Editing a nanobody against a Bacillaceae phosphohexomutase

The target was a phosphohexomutase from Bacillaceae, possibly a single domain of the enzyme. The site lay mostly on beta strands, with a short stretch of loop. All effects on binding described here were estimated from modeled structures, and none was tested by experiment.

Target sequence: MYKWDVKGKAVFSFNEQYLLLSVIKGDGILVHSGEQYSLKKGTHLIIPVGLGEFEVDGDCELMVVSHP

Starting nanobody: QVQLQESGGGTVQPGGSLKLSCSAAPEIDVRYYDMGWFRQAPGQEREFVAGIIRNTGRTYYADSVKGRFTISRDNAMNAVYLQMNSVKAEDTAVYYCAASRDINILNRAEGMDYWGQGTQVTVSS

Modelled complex:
Amino acid sequence: MYKWDVKGKAVFSFNEQYLLLSVIKGDGILVHSGEQYSLKKGTHLIIPVGLGEFEVDGDCELMVVSHP
Amino acid sequence: QVQLQESGGGTVQPGGSLKLSCSAAPEIDVRYYDMGWFRQAPGQEREFVAGIIRNTGRTYYADSVKGRFTISRDNAMNAVYLQMNSVKAEDTAVYYCAASRDINILNRAEGMDYWGQGTQVTVSS
């Protein structure tokens, strides 16, 4: 389990696991392959296996759990 | 037991070019690790320069170097490179190679698991 503080653009990369992402505080956008997803406090996302990487642009705190 | 080894640093004139190399130990297979270059000038924090994503090879650059620097990866040599063109005085720094296997934030130092010892680049007239 990780807590990440994002200010500005952050490029997240992960391997063969899916991620459970929760926005604890703040807001931003998640960008992958030109698609944008709103992030705000209380947002919960499942990032599927094989996505590879995504960008978050904002001012937010994220809780991230990887599942093998 | 050096996991990442940088080379190619030195003195270069403004507007000149320099190529940095990072050789990875066999346990850091550059195909399956995010690889990056960071730099640190005296009195400053280590800052992101360029990165290359595992598998796909997609590249990312700090705005300050975009269009001037190019990161590349050589899977056969298990190495990554930083081609520095049109260098400026503000590019003077110690340059570090870095790598991460797991969940990572490519453009932030705290996302990296392995670091080289650094190579000095000095841009001076």

Numbering runs sequentially along each chain, without an antibody numbering scheme. Each trial edited the best nanobody so far, called the incumbent, and was compared with it.

The first trial put tyrosine in place of Arg108 in CDR3. The starting design had no reliable pose, so the arginine's contacts were unknown. Predicted affinity rose sharply, and this design became the incumbent. Tyr108 lay against the target's Val6 and Ala10 and hydrogen-bonded to the backbone of its Lys7. An aromatic ring with a hydroxyl probably suited this mix of small nonpolar groups and exposed backbone.

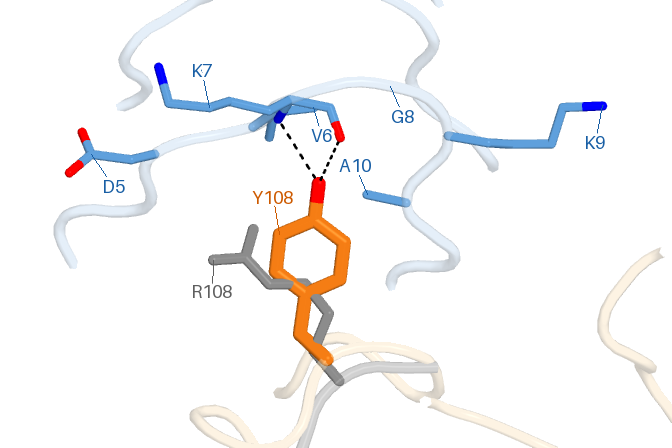
Tyrosine (new, orange) in place of Arg108 (old, gray), with target residues Asp5 to Ala10 in blue. Here and below, any dashes link polar atoms that lie close in one sampled model; the text goes by what most predictions agree on, which may be fewer bonds.

Next came serine in place of CDR3's Gly111, which only grazed the target's Trp4. The calculation favored the edit, and it was kept. Ser111 rested against Trp4, perhaps filling space that glycine left empty, while the nanobody's Arg54 gained a hydrogen bond to the target's Ser13.

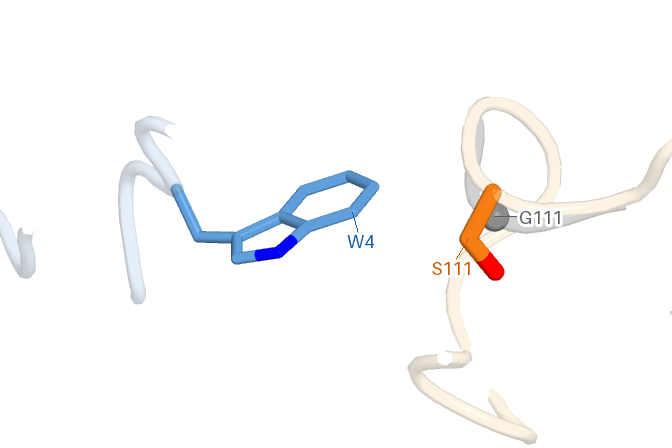
Serine in place of Gly111, with the target's Trp4.

One trial combined methionine in place of Ile105, lysine in place of Tyr108 and proline in place of Ser111. Ile105 had nestled against the target's Trp4, Ala10 and Phe12, and the other two held the contacts just described. The variant ranked far lower and had no dependable pose. Disturbing so much packing at once may have been responsible, but no single edit could be blamed.

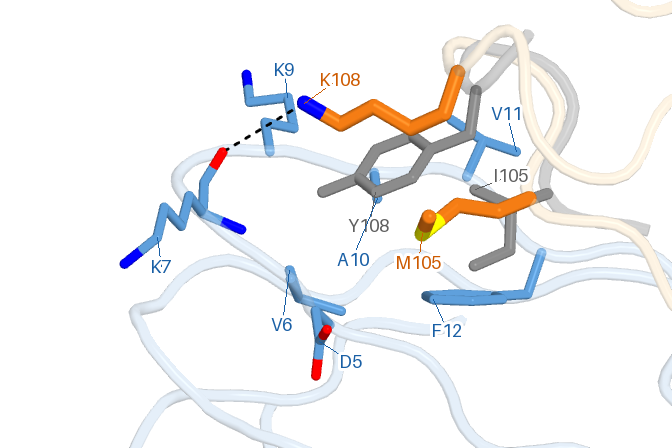
Methionine in place of Ile105 and lysine in place of Tyr108, with target residues including Val6, Ala10 and Phe12.

Aspartate was then tried in place of Asn107, which hydrogen-bonded to the backbone of the target's Lys9 and Val11. This was predicted to diminish binding greatly, and the pose became uncertain. Asparagine's amide can both donate and accept hydrogen bonds, whereas aspartate's carboxylate only accepts, so it probably could not satisfy the same backbone groups.

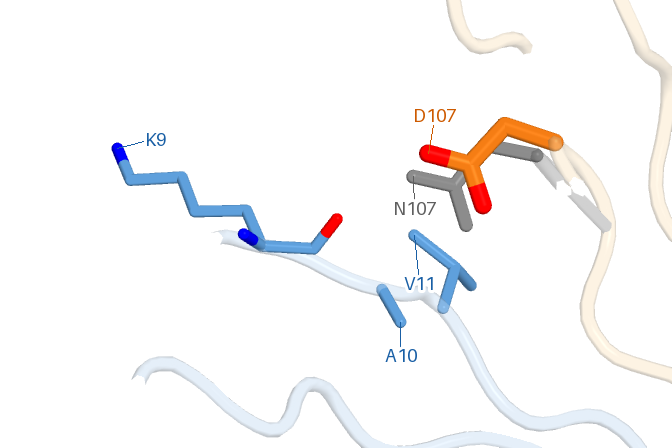
Aspartate in place of Asn107, with the target's Lys9, Ala10 and Val11.

Another trial placed valine in place of Ile103, tyrosine in place of Asn107 and serine in place of Tyr108. Ile103 had touched the target's Tyr2, Leu19 and Ser66, while the other two reached its strand backbone. The calculation strongly disfavored the set. With no trustworthy pose, the individual effects could not be separated.

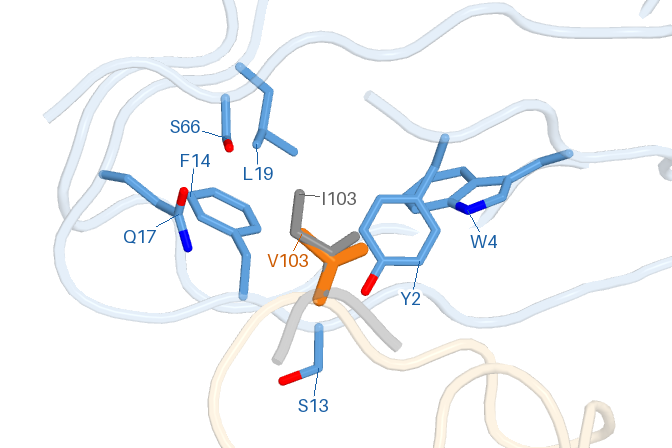
Valine in place of Ile103, with target residues including Tyr2, Leu19 and Ser66.

In CDR2, lysine went in place of Arg58, which formed a salt bridge with the target's Glu53. The ranking was essentially unchanged, and the incumbent stayed. Lysine made the same bridge, suggesting that either positive side chain could serve.

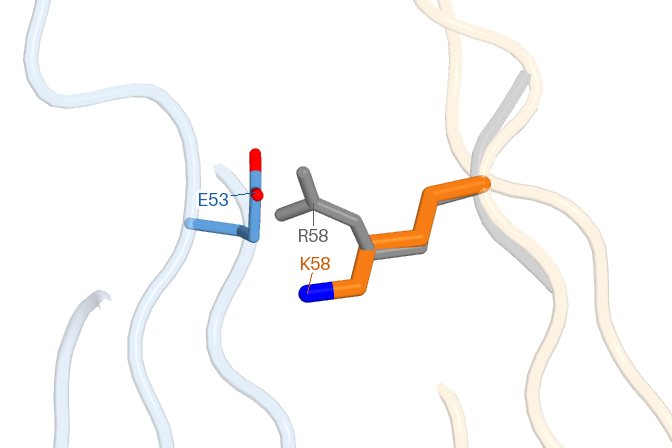
Lysine in place of Arg58, with the target's Glu53.

Tyrosine in place of Asn107, the partner of the target's Lys9 and Val11 backbone, was then tested alone. Predicted affinity fell steeply, and no clear pose emerged. Since both a similarly sized acid and a large aromatic fared badly here, the compact amide itself seemed to matter.

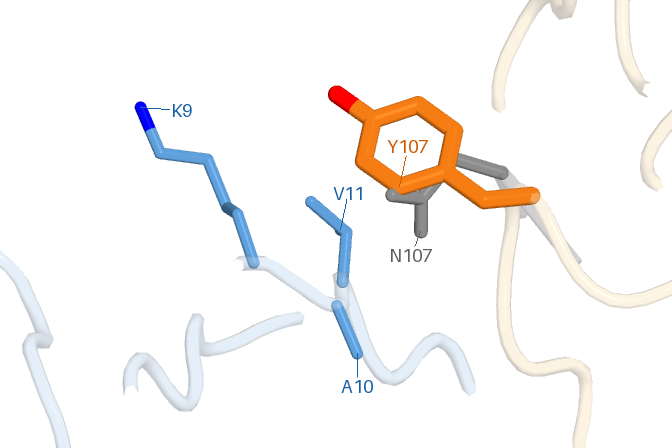
Tyrosine in place of Asn107, with the target's Lys9 to Val11.

The next trial spanned all three CDRs, with proline in place of Asp34, tryptophan in place of Arg54 and proline in place of Asn104. Asp34 had hydrogen-bonded to the target's Ser13. Arg54 had bonded to its Ser13 and Asn15 and leaned on its Phe14, and Asn104 had paired with Ser13 backbone to backbone. The design ranked much worse. Both prolines touched Ser13, with the backbone pairing intact, and Trp54 lay against Phe14 and Asn15 and bonded to the Phe14 backbone. The nanobody's Arg101 lost its bond to Asn15. New packing apparently did not make up for the lost polar contacts.

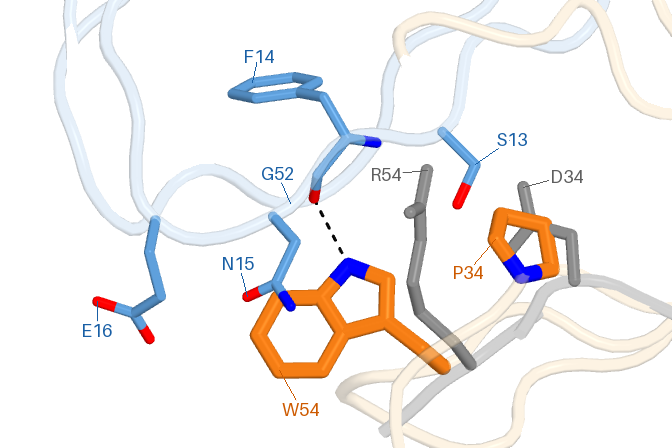
Tryptophan in place of Arg54 and proline in place of Asp34, with target residues including Ser13, Phe14 and Asn15.

Proline in place of Asp34, CDR1's hydrogen-bonding link to the target's Ser13, was also tried by itself. It ranked lower. Proline touched Ser13 without bonding to it, and the nanobody's Arg54 lost its bond to that serine too. Despite contacts gained elsewhere, Ser13 seemed to need polar partners.

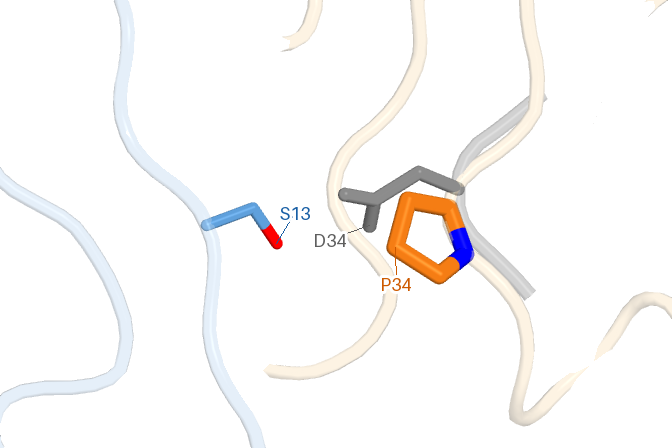
Proline in place of Asp34, with the target's Ser13.

Glutamine in place of Ile53, leucine in place of Arg54 and aspartate in place of Asn107 came together. Ile53 had only brushed the target's Val11, Ser13 and Glu53, while the other two made the hydrogen bonds described above. The combination was heavily disfavored by the calculation and could not be placed with confidence. Asp107 had done as much alone, so little could be learned about the CDR2 edits.

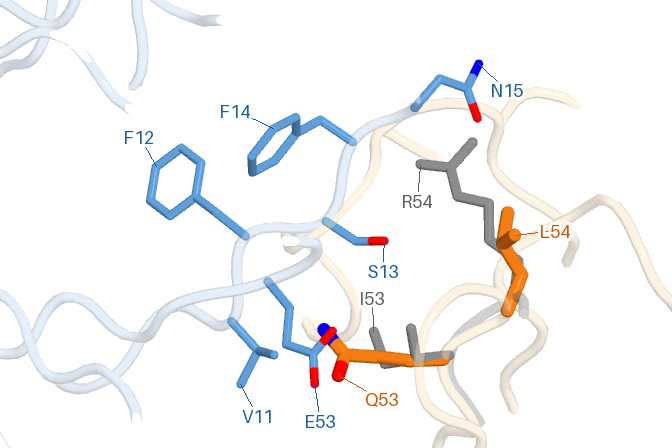
Leucine in place of Arg54 and glutamine in place of Ile53, laid onto the earlier design's pose, with target residues including Ser13, Asn15 and Glu53.

A CDR3 pair followed, asparagine in place of Arg101 and valine in place of Ile103. Arg101 had a backbone hydrogen bond to the target's Asn15, and Ile103 sat against its Tyr2, Leu19 and Ser66. The pair was predicted to boost binding and became the incumbent. Asn101 only skimmed Asn15, and Val103 kept just Tyr2. However, the nanobody's Ile53 and Arg58 now packed against the target's Glu53, and its Tyr60 hydrogen-bonded to that glutamate. The gain may have come from CDR2 settling closer, though neither edit could be credited separately.

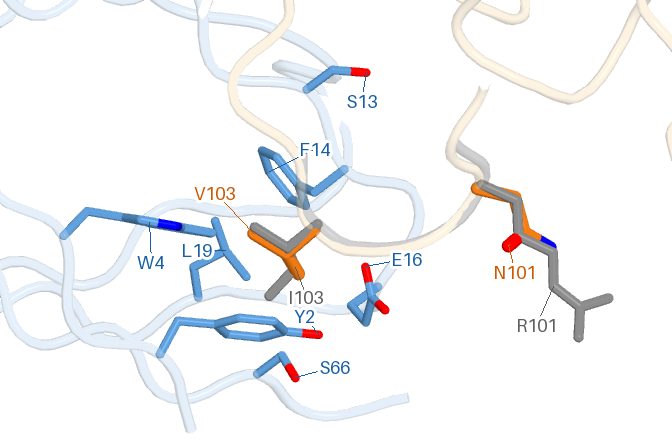
Valine in place of Ile103 and asparagine in place of Arg101, with target residues including Tyr2, Leu19 and Ser66.

Tyrosine was put in place of Leu106, which packed against the target's Val11 and paired with its backbone. The variant ranked far worse. Tyr106 kept both contacts, but neighboring Asn107 lost its bonds to the target's backbone, and Arg54 lost its bond to the target's Ser13. The larger ring probably nudged the loop out of position.

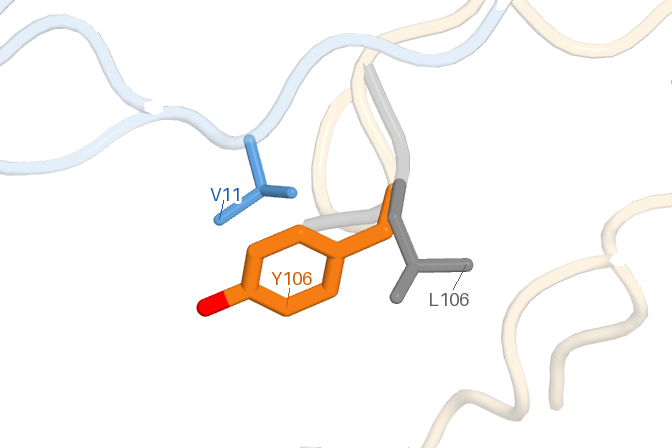
Tyrosine in place of Leu106, with the target's Val11.

Asparagine then went in place of Asp102, which touched and hydrogen-bonded to the target's Tyr2. Predicted affinity held about level, and the edit was not kept. Asn102 made only glancing contact with the target's Tyr2 and Ser13, and some CDR2 contacts with its Glu53 lapsed. The bond to Tyr2 seemed dispensable.

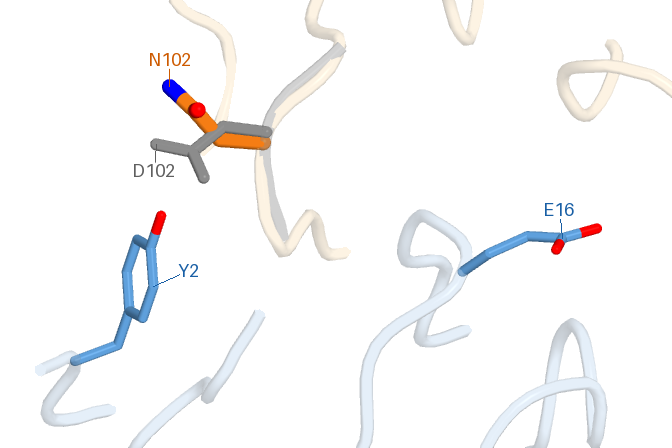
Asparagine in place of Asp102, with the target's Tyr2 and Glu16.

Arginine in place of Asp102 reversed the charge of that same partner of the target's Tyr2. The calculation showed no real preference, so the incumbent remained. Arg102 hardly reached the target, which may explain why its charge mattered little.

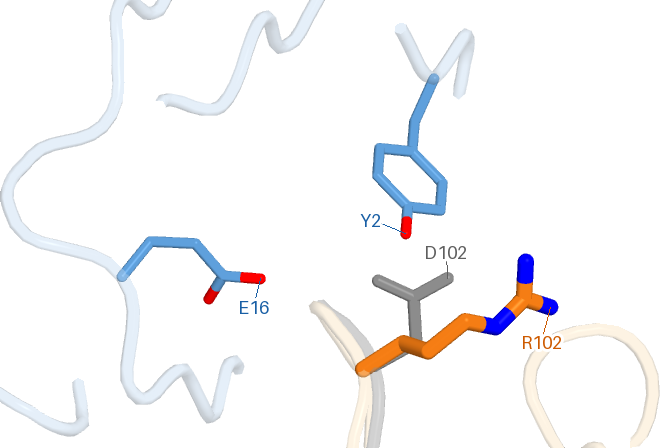
Arginine in place of Asp102, with the target's Tyr2 and Glu16.

Asparagine in place of Asp102 was next paired with isoleucine in place of Val103. Both old residues touched the target's Tyr2. The design ranked about the same and was set aside. Ile103 regained contact with the target's Leu19 to no evident benefit, suggesting that either branched side chain fitted.

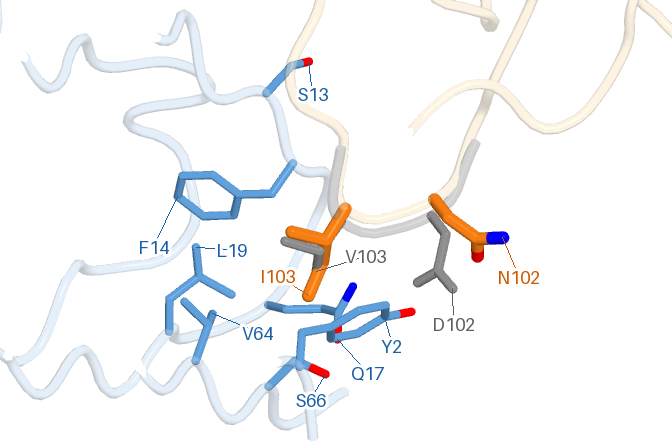
Isoleucine in place of Val103 and asparagine in place of Asp102, with target residues including Tyr2 and Leu19.

Proline in place of Asn104 was combined with arginine in place of Tyr108. Asn104 had paired with the backbone of the target's Ser13, and Tyr108 had contacted its Val6, Lys7 and Ala10. Predicted affinity dropped substantially. Pro104 kept the pairing, but Arg108 traded the tyrosine's contacts for a bond to the backbone of the target's Asp5, and CDR2 lost bonds to its Ser13 and Glu53. Losing the ring fitted the lesson of the first trial, though proline may have contributed.

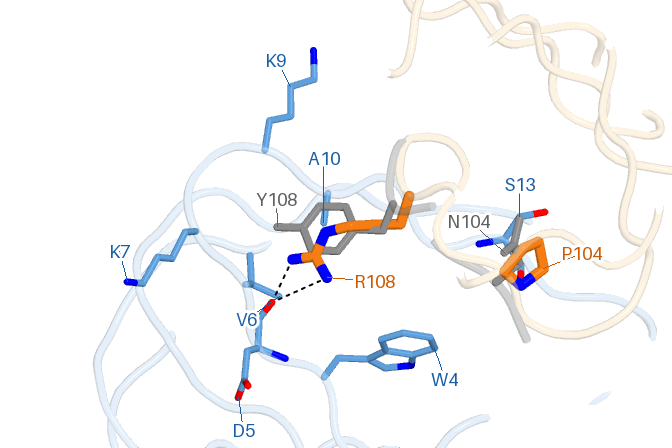
Arginine in place of Tyr108 and proline in place of Asn104, with target residues including Asp5, Val6, Ala10 and Ser13.

Another trial brought threonine in place of Asp29, histidine in place of Arg58 and asparagine in place of Asp102. Asp29, in CDR1, had no stable contact, Arg58 packed and formed a salt bridge with the target's Glu53, and Asp102 bonded to its Tyr2. This design ranked higher and became the incumbent. His58 lay against Glu53 and hydrogen-bonded to it, Thr29 had no lasting contact, and Asn102 scarcely met the target. Asn102 had been neutral alone, which pointed toward the other edits or the combination, but the contacts did not explain the gain.

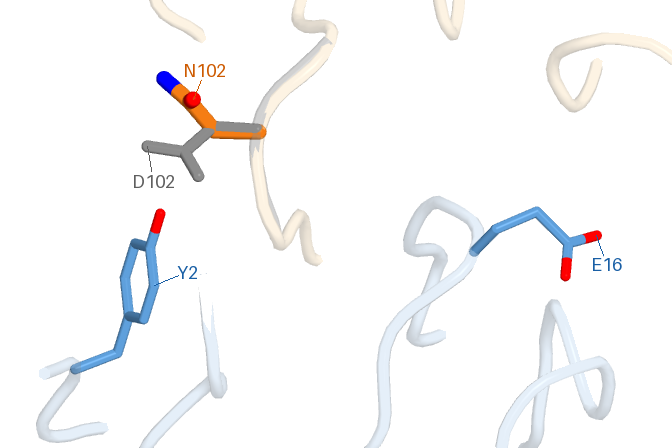
Asparagine in place of Asp102, with the target's Tyr2 and Glu16.

Glycine was tried in place of Asn104, the backbone partner of the target's Ser13. The calculation disfavored it. The pairing survived, and the nanobody's Val103 gained contact with the target's Phe14, so the contacts offered no clear cause. Glycine's flexibility may have made the loop costlier to hold in shape.

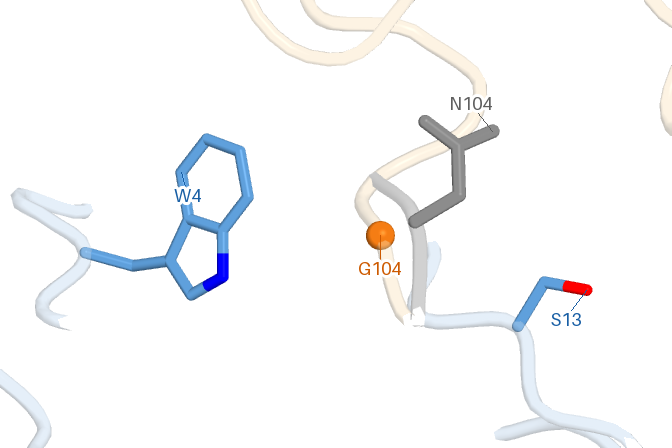
Glycine in place of Asn104, with the target's Trp4 and Ser13.

The best design overall carried Thr29, His58, Asn101, Asn102, Val103, Tyr108 and Ser111. It ranked far above the start and had a confidently predicted interface.

Final nanobody: QVQLQESGGGTVQPGGSLKLSCSAAPEITVRYYDMGWFRQAPGQEREFVAGIIRNTGHTYYADSVKGRFTISRDNAMNAVYLQMNSVKAEDTAVYYCAASNNVNILNYAESMDYWGQGTQVTVSS

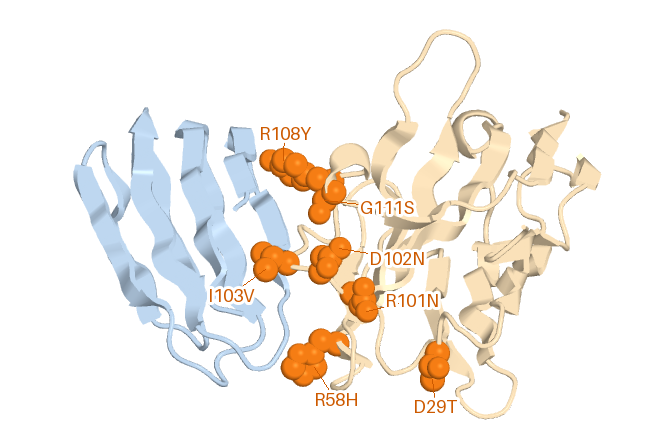
The final complex, with the target pale blue, the nanobody pale orange and side chains that differ from the start as orange spheres.

The predictions favored a CDR3 running along the target's strand from Lys9 to Ser13, held by the backbones of the nanobody's Asn104 and Leu106 and the amide of its Asn107. Around that core they favored tyrosine at 108 for the target's Lys7 and Ala10, and serine over glycine at 111 for its Trp4. Nonpolar Ile105 covered the target's Trp4, Ala10 and Phe12, though it was never edited alone. Polar Asp34 and Arg54 served the target's Ser13, while His58 and Tyr60 bonded to its Glu53, where a salt bridge appeared optional. Position 102 tolerated either charge, and 103 accepted valine or isoleucine. The calculations argued against aspartate or tyrosine at 107, tyrosine at 106, glycine at 104, proline at 34 and giving up the aromatic ring at 108.